Editing a minibinder against the flagellar rod protein FlgB

The target is flagellar basal body rod protein FlgB from Verrucomicrobiota: MTAVLDNLYSQENYLISKKLLDATHLRHEALSNNLANVETPGFKRRDLPENFSVELRRAVDRKDFRRVKALLPRSAEDRQAKPVRIDGNTVQLDEEMLAMNRNSLNYEYLTRAVGSSIKELNSAIKGRTS

The starting design is a minibinder of 64 residues: MTQEEAMRIAEKLMAGEEVEISEEEAKELHAVLDQLLEEKKIDPDVRQNIAIQLFLQQERQAQQ

Co-folded model of the target and the binder:
């Protein structure tokens, strides 16, 4: 029993996966709020900053798991977004819907991969011989 | 996408290399990786690591 739970590779994957799932949840909230404000004068779209993804990727590549734990996803104004409306609103409906779809697919793929790992762990714990 | 092609891509991803694949190719890759997992040709932790690496790559691309 202990060997599977002590597998450092599996613990690393769960840490990273949880961080990514937290990020996708936060991003979903930001994108949903953007959509709700597609006609709100002056509204500036929000998203996860690009530096979060870059720093997380770097920490993962370096196996710096203390850094992975420390990184916090946050929503911020997308300062690179260009206004689509004279009133300064930066929300583009088609782009927001595309981003939401991509975010949902990434969440789905990741949750299925996590679920498969949990299934294999549960089988090992239950003593698959029965 | 063949299982051999999927494994070549997966090996690059696990090595930390950026792989240029479209969203459709990523979808096919996930499907083939699930098949490889079902056939026990890869371990669940390997499958999860590949999903993580694809996520990180696509997340960066989506913000450009």
């Amino acid at each position: 029993m202990t060997a599977v739970l002590d597998n450092l590779y599996s613990q690393e994957n769960y840490l990273i996966s949880k961080k990514l799932l937290d990020a996708t949840h936060l991003r979903h909230e930001a994108l949903s709020n953007n959509l709700a404000n597609v006609e709100t004068p002056g509204f500036k779209r929000r998203d996860l900053p690009e530096n979060f993804s870059v720093e997380l990727r770097r920490a993962v590549d370096r196996k710096d798991f203390r850094r992975v734990k420390a990184l916090l996803p946050r929503s911020a104004e997308d300062r690179q977004a260009k206004p689509v409306r004279i009133d300064g609103n930066t929300v583009q409906l088609d782009e927001e819907m595309l981003a939401m779809n991509r975010n949902s697919l990434n969440y789905e793929y990741l949750t299925r991969a996590v679920g498969s790992s949990i299934k294999e762990l549960n089988s090992a714990i239950k003593g698959r011989t029965s | 996408m063949t299982q051999e092609e999927a494994m070549r891509i997966a090996e690059k991803l696990m090595a930390g290399e950026e792989v240029e694949i479209s969203e459709e190719e990523a979808k096919e890759l996930h499907a083939v990786l699930d098949q490889l997992l079902e056939e026990k040709k890869i371990d669940p932790d390997v499958r999860q690591n590949i999903a993580i690496q694809l996520f990180l790559q696509q997340e960066r691309q989506a913000q450009q």

The site is a helical surface of FlgB. Target residues I16, L20, L110, A113 and V114 form a nonpolar stretch, bordered by polar N13, S17, N106 and S117, the rings of Y9 and Y109, and charged residues such as R57, R102 and E120. The binder lays helix 3 along this surface, presenting its Q48, I52, F55 and L56, while its helix 2 reaches target R102 and Y109.

The structures and binding effects described here may be plausible, but all are computed and none is measured. Each trial edits the best design so far, called the parent sequence, and is compared with it.

Trial 1. K40R is about level with the parent sequence by the score. Neither lysine nor arginine at this binder loop position holds a lasting contact with the target, and the positive charge is conserved. Elsewhere, binder L56 loses touch with target V60 at no evident cost. The edit is not kept.

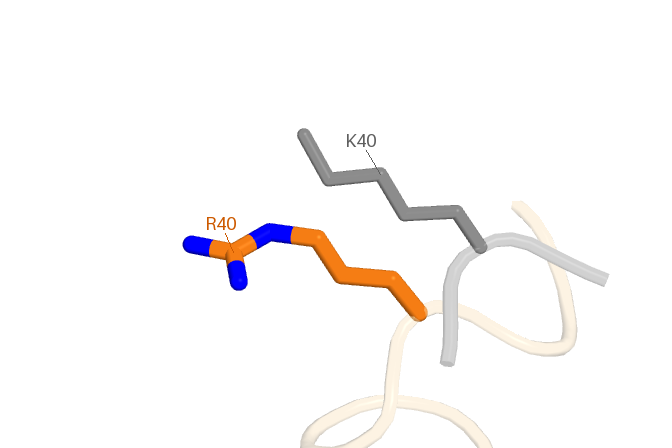
K40R, with the old side chain in gray and the new one in orange; target residues, blue in the close-ups, are too distant to appear here. In every panel, a dashed line is a polar contact in that particular model; the text counts only contacts that most of the models share.

Trial 2. N49P/I52Y leaves the score essentially unchanged. In binder helix 3, N49 lies against target Y9 and hydrogen bonds to N13, whereas proline only grazes Y9. Tyrosine at 52 keeps the isoleucine's contacts with target I16 and L20, gives up N13, and reaches target L56 and V60. The binder shifts, losing hydrogen bonds to target N13 and S17 and gaining others to N106 and the A113 backbone. Gains and losses may roughly cancel, and the parent sequence stays.

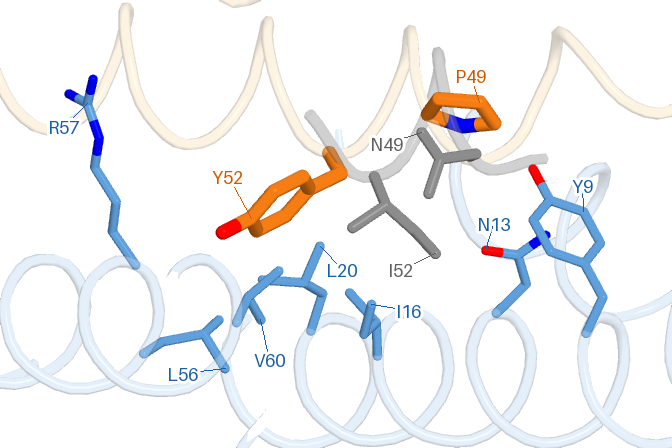
N49P/I52Y among target Y9, N13, I16, L20, L56 and V60.

Trial 3. With A62L, the score is again comparable. The alanine, near the end of binder helix 3, just reaches target R102, and the longer leucine rests against it. Extra contact with a flexible, charged side chain at the rim seems to be worth little, and the edit is dropped.

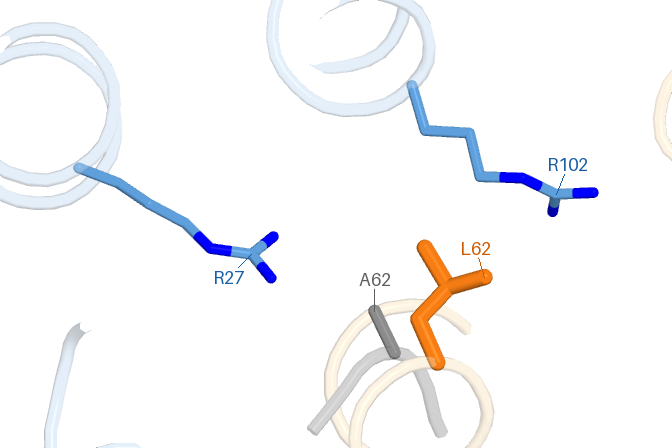
A62L beside target R27 and R102.

Trial 4. G16Y/I52V is far inferior by the score. In the parent sequence, loop residue G16 skims target R57, and binder I52 sits against target N13, I16 and L20. The variant cannot be placed reliably on the target, so its contacts are unknown. Valine may fill the nonpolar patch less well, or the loop may need glycine's backbone freedom, but the effects cannot be separated. Neither edit is kept.

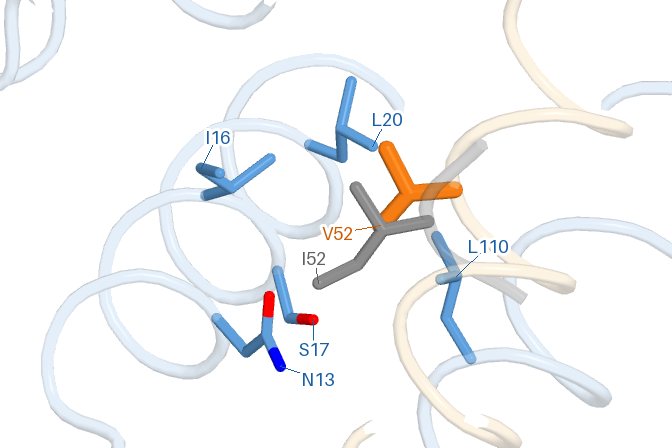
I52V with target N13, I16, S17, L20 and L110.

Trial 5. By the score, Q58F is inferior to the parent sequence. The glutamine in binder helix 3 makes only marginal contact with target N106, and the variant yields no trustworthy arrangement of the complex. A large nonpolar ring may suit this polar neighbor poorly, though there are no new contacts to confirm it. Glutamine stays.

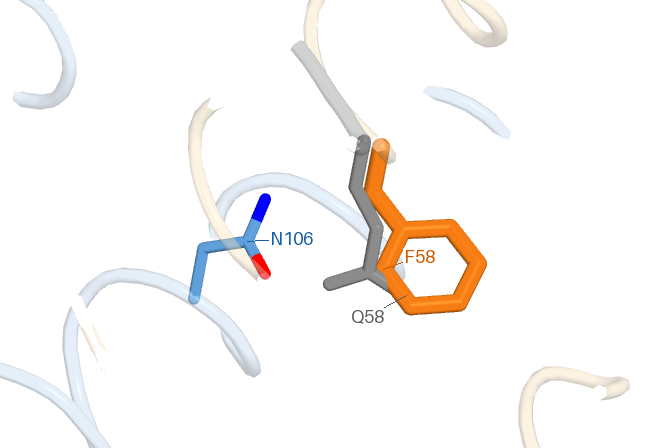
Q58F next to target N106.

Trial 6. Q63N makes no appreciable difference to the score. At the tip of binder helix 3, both amides lie against target E50, so shortening the side chain by a methylene preserves the chemistry and the contact. The parent sequence is unchanged.

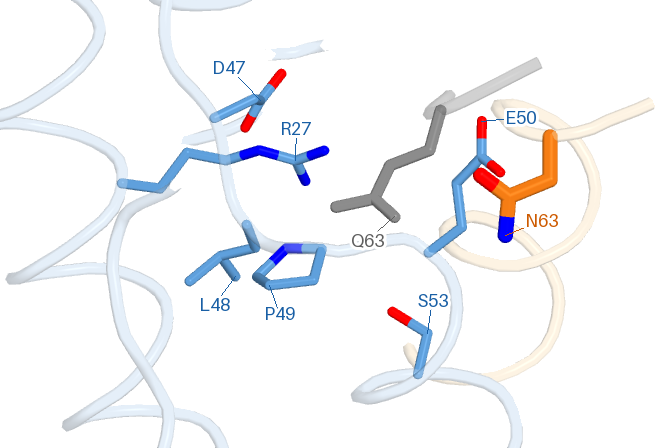
Q63N near target R27, P49, E50 and S53.

Trial 7. A51G/L56K comes out far inferior by the score. In binder helix 3, A51 lightly brushes target L110 and A113, while L56 nestles among the target's L20, L56, R57 and V60. No dependable placement emerges for the variant. Lysine would bring a charge into a largely nonpolar patch, and glycine tends to destabilize a helix, so either or both could be responsible. Both are discarded.

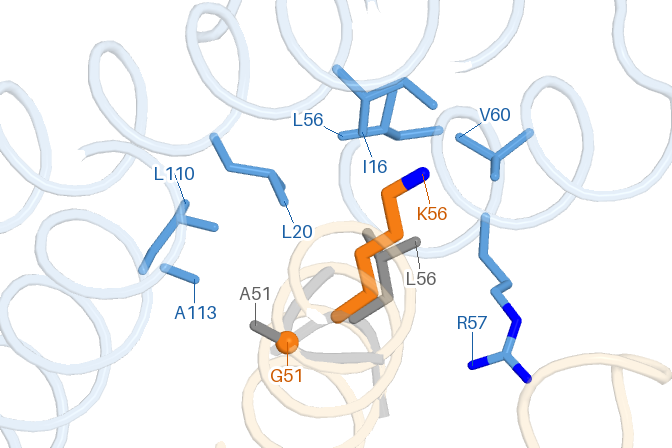
A51G/L56K laid onto the parent sequence's pose, with target L20, L56, R57, V60, L110 and A113.

Trial 8. Q57N is far superior by the score. Glutamine and asparagine at this helix 3 position both make only glancing contact with target R57. Elsewhere, binder Q48 gains contact with target Y14, and binder F55 loses contact with target L110. These small changes do not explain so large a gain. Q57N is carried into the parent sequence.

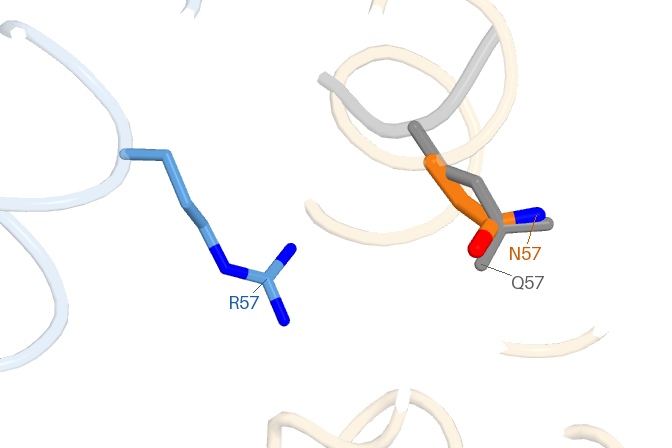
Q57N beside target R57.

Trial 9. A31D/Q48L is superior by the score to the Q57N parent sequence. In binder helix 2, A31 has no persistent partner, but aspartate forms a salt bridge with target R112. In helix 3, leucine gives up the glutamine's hydrogen bonds to target S17, S117 and the N13 backbone, yet stays against N13, Y14, A113 and V114. Helix 2 also engages more broadly: binder K27 meets target Y109, binder H30 makes a backbone hydrogen bond with target R112, and binder L37 meets target S116. Some contact with target E50, L56 and R102 is lost. The charge pair and a nonpolar side chain in a partly nonpolar pocket could both help, and neither can be credited alone. Both edits are carried forward.

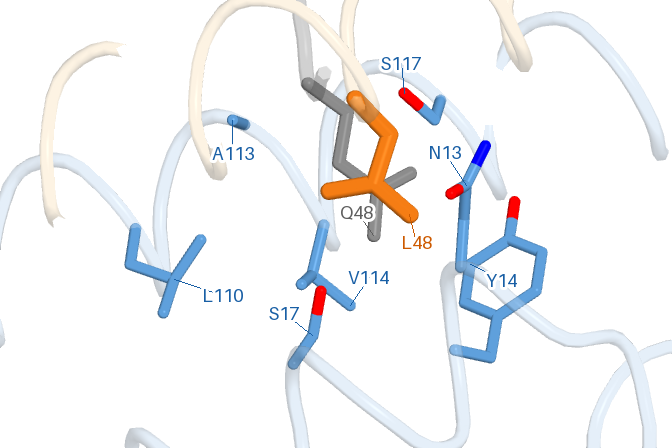
Q48L surrounded by target N13, Y14, S17, A113, V114 and S117.

Trial 10. For L48Y, the score is far inferior. Tyrosine in this helix 3 position still touches target N13 and V114 and adds a hydrogen bond to S17, but it loses the leucine's contacts with Y14 and A113. The ring is probably too bulky to seat as leucine does, and the hydrogen bond does not appear to compensate. Leucine stays.

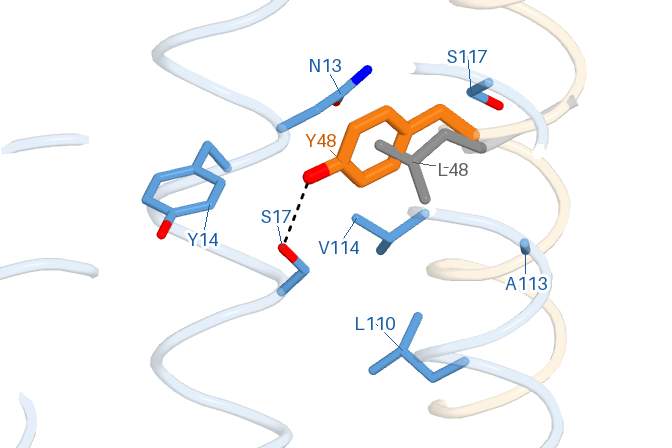
L48Y with target N13, Y14, S17, A113 and V114.

Trial 11. N49D scores on a par with the parent sequence. By now binder N49, in helix 3, only skims target N13, and aspartate does the same. A similarly shaped acid seems tolerated at so loosely engaged a position, but it is not adopted.

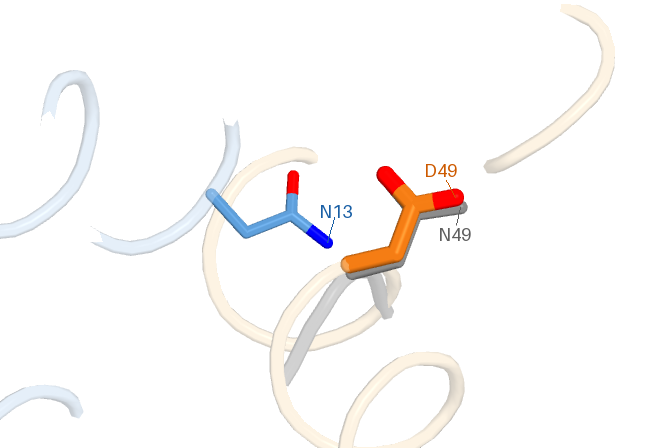
N49D next to target N13.

Trial 12. Q63A is neither superior nor inferior by the score. In the current parent sequence, this glutamine at the end of helix 3 makes faint contact with target R57, and alanine has no consistent partner. Together with Q63N, this suggests that the side chain contributes little. The edit is not kept.

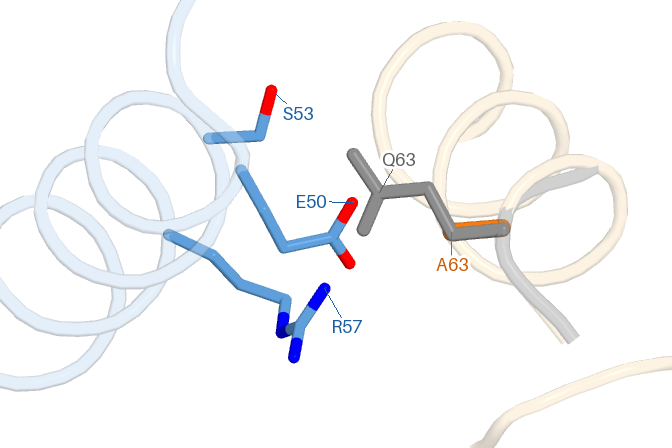
Q63A near target E50, S53 and R57.

Trial 13. L48E proves inferior by the score. Glutamate retains contact with target N13, A113 and V114, loses Y14, and hydrogen bonds to S17 and S117, much as the original glutamine does. Binder H30 and D31 also lose their bonds to target R112. Partly burying a charge probably costs more than the hydrogen bonds return, and with L48Y this points to a preference for a medium-sized nonpolar residue at binder position 48. Leucine is retained.

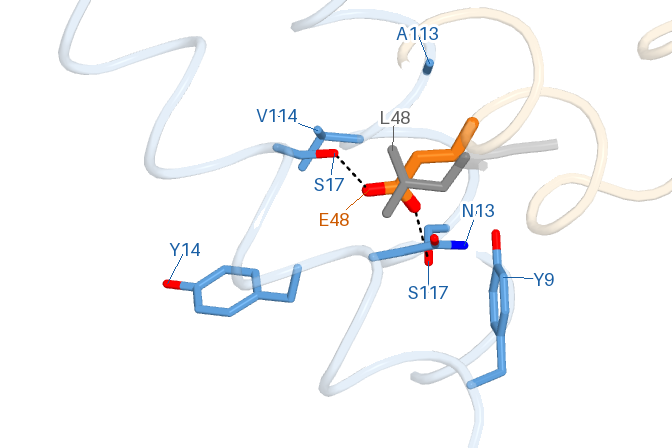
L48E among target N13, Y14, S17, A113, V114 and S117.

Trial 14. F55A gives an inferior score. The phenylalanine in binder helix 3 spans target L20, N106 and L110, whereas alanine scarcely reaches L20. Helix 2 contacts also rearrange: binder D31 trades its salt bridge with target R112 for a hydrogen bond to Y109, and binder H30 and L37 lose their links to target R112 and S116, respectively. The ring likely both covers nonpolar surface and helps set how the binder sits. It stays.

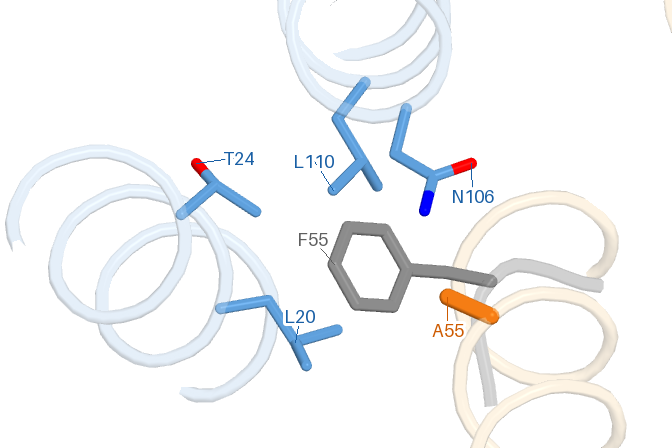
F55A facing target L20, T24, N106 and L110.

Trial 15. The pair E23P/L37E is inferior by the score. Both positions lie in binder helix 2. Proline removes the salt bridge from binder E23 to target R102. Binder L37 leans on target S116 and E120, while glutamate there offers only a hydrogen bond to S116. Backbone hydrogen bonds involving target R112 and S117 also disappear. The lost charge pair, proline's constraint on the backbone, or an acid placed near target E120 could each contribute. Neither edit is kept.

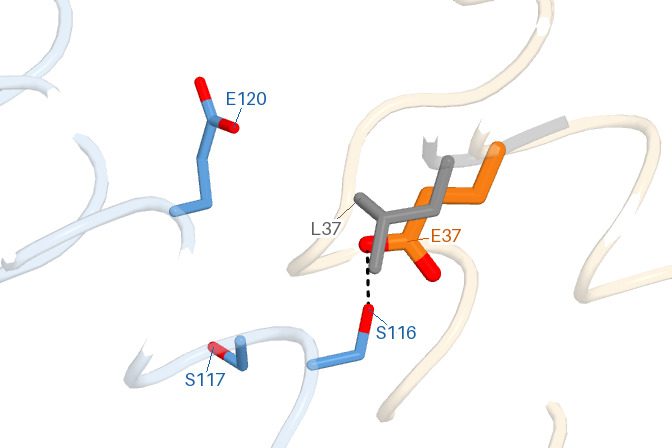
L37E beside target S116, S117 and E120.

Trial 16. By the score, K27V is inferior. The lysine in binder helix 2 lies against target Y109, which valine hardly reaches, and the backbone hydrogen bond between binder H30 and target R112 is lost. Lysine's long aliphatic stem probably covers the ring better than a short, branched side chain that is also less comfortable in a helix. The parent sequence stands.

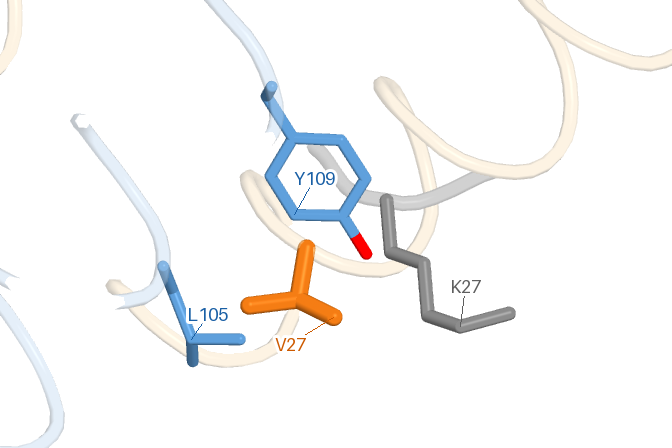
K27V with target L105 and Y109.

Trial 17. A26R is superior to the parent sequence by the score. Alanine at this helix 2 position makes no sustained contact, while arginine lies against target N106 and Y109 and hydrogen bonds to N106. Binder K27 loses its contact with target Y109, so arginine appears to take over that role, its long stem covering the ring and its polar tip adding a bond. The edit is kept.

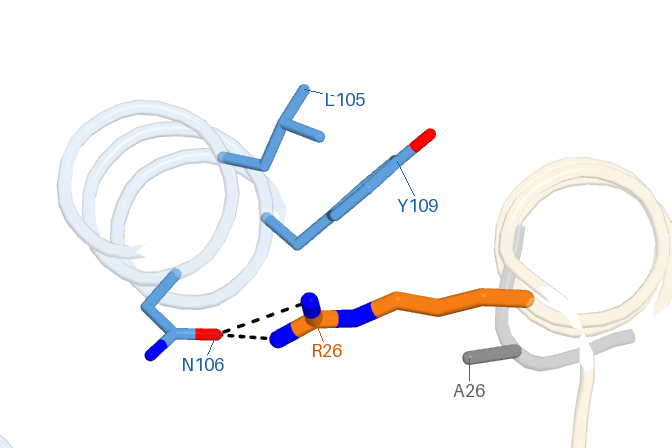
A26R with target L105, N106 and Y109.

The best design overall carries A26R/A31D/Q48L/Q57N and is far superior to the start by the score, with a confidently predicted interface. Its sequence is: MTQEEAMRIAEKLMAGEEVEISEEERKELHDVLDQLLEEKKIDPDVRLNIAIQLFLNQERQAQQ

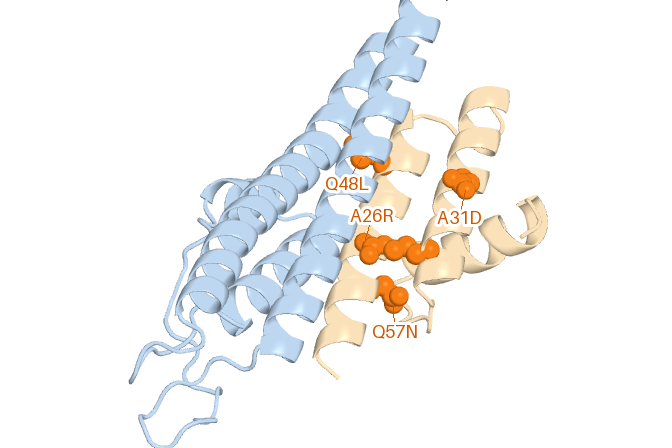
The whole final complex, with the target in pale blue, the binder in pale orange, and the side chains changed by A26R/A31D/Q48L/Q57N as orange spheres.

Against this target, the predictions favor a nonpolar face on binder helix 3. That means leucine at 48 against target N13, A113 and V114, and a large ring at 55 across target L20, N106 and L110. Binder I52 and L56 extend the face and seem best left nonpolar, although they are edited only in pairs, and tyrosine at 52 is tolerated in one of those. Asparagine is strongly favored over glutamine at binder position 57, for no reason visible in the contacts.

On binder helix 2, the predictions favor long side chains reaching target Y109, with arginine at 26 also bonding to target N106. With the caution due to paired edits, they also favor an acid at 31 opposite target R112 and leucine at 37 beside target S116 and E120. They disfavor tyrosine or glutamate at binder position 48, alanine at 55, valine at 27 and phenylalanine at 58, and less certainly a charge at 37 or 56 or glycine within helix 3. The edits tried at binder positions 40, 49, 62 and 63 make little difference to predicted binding.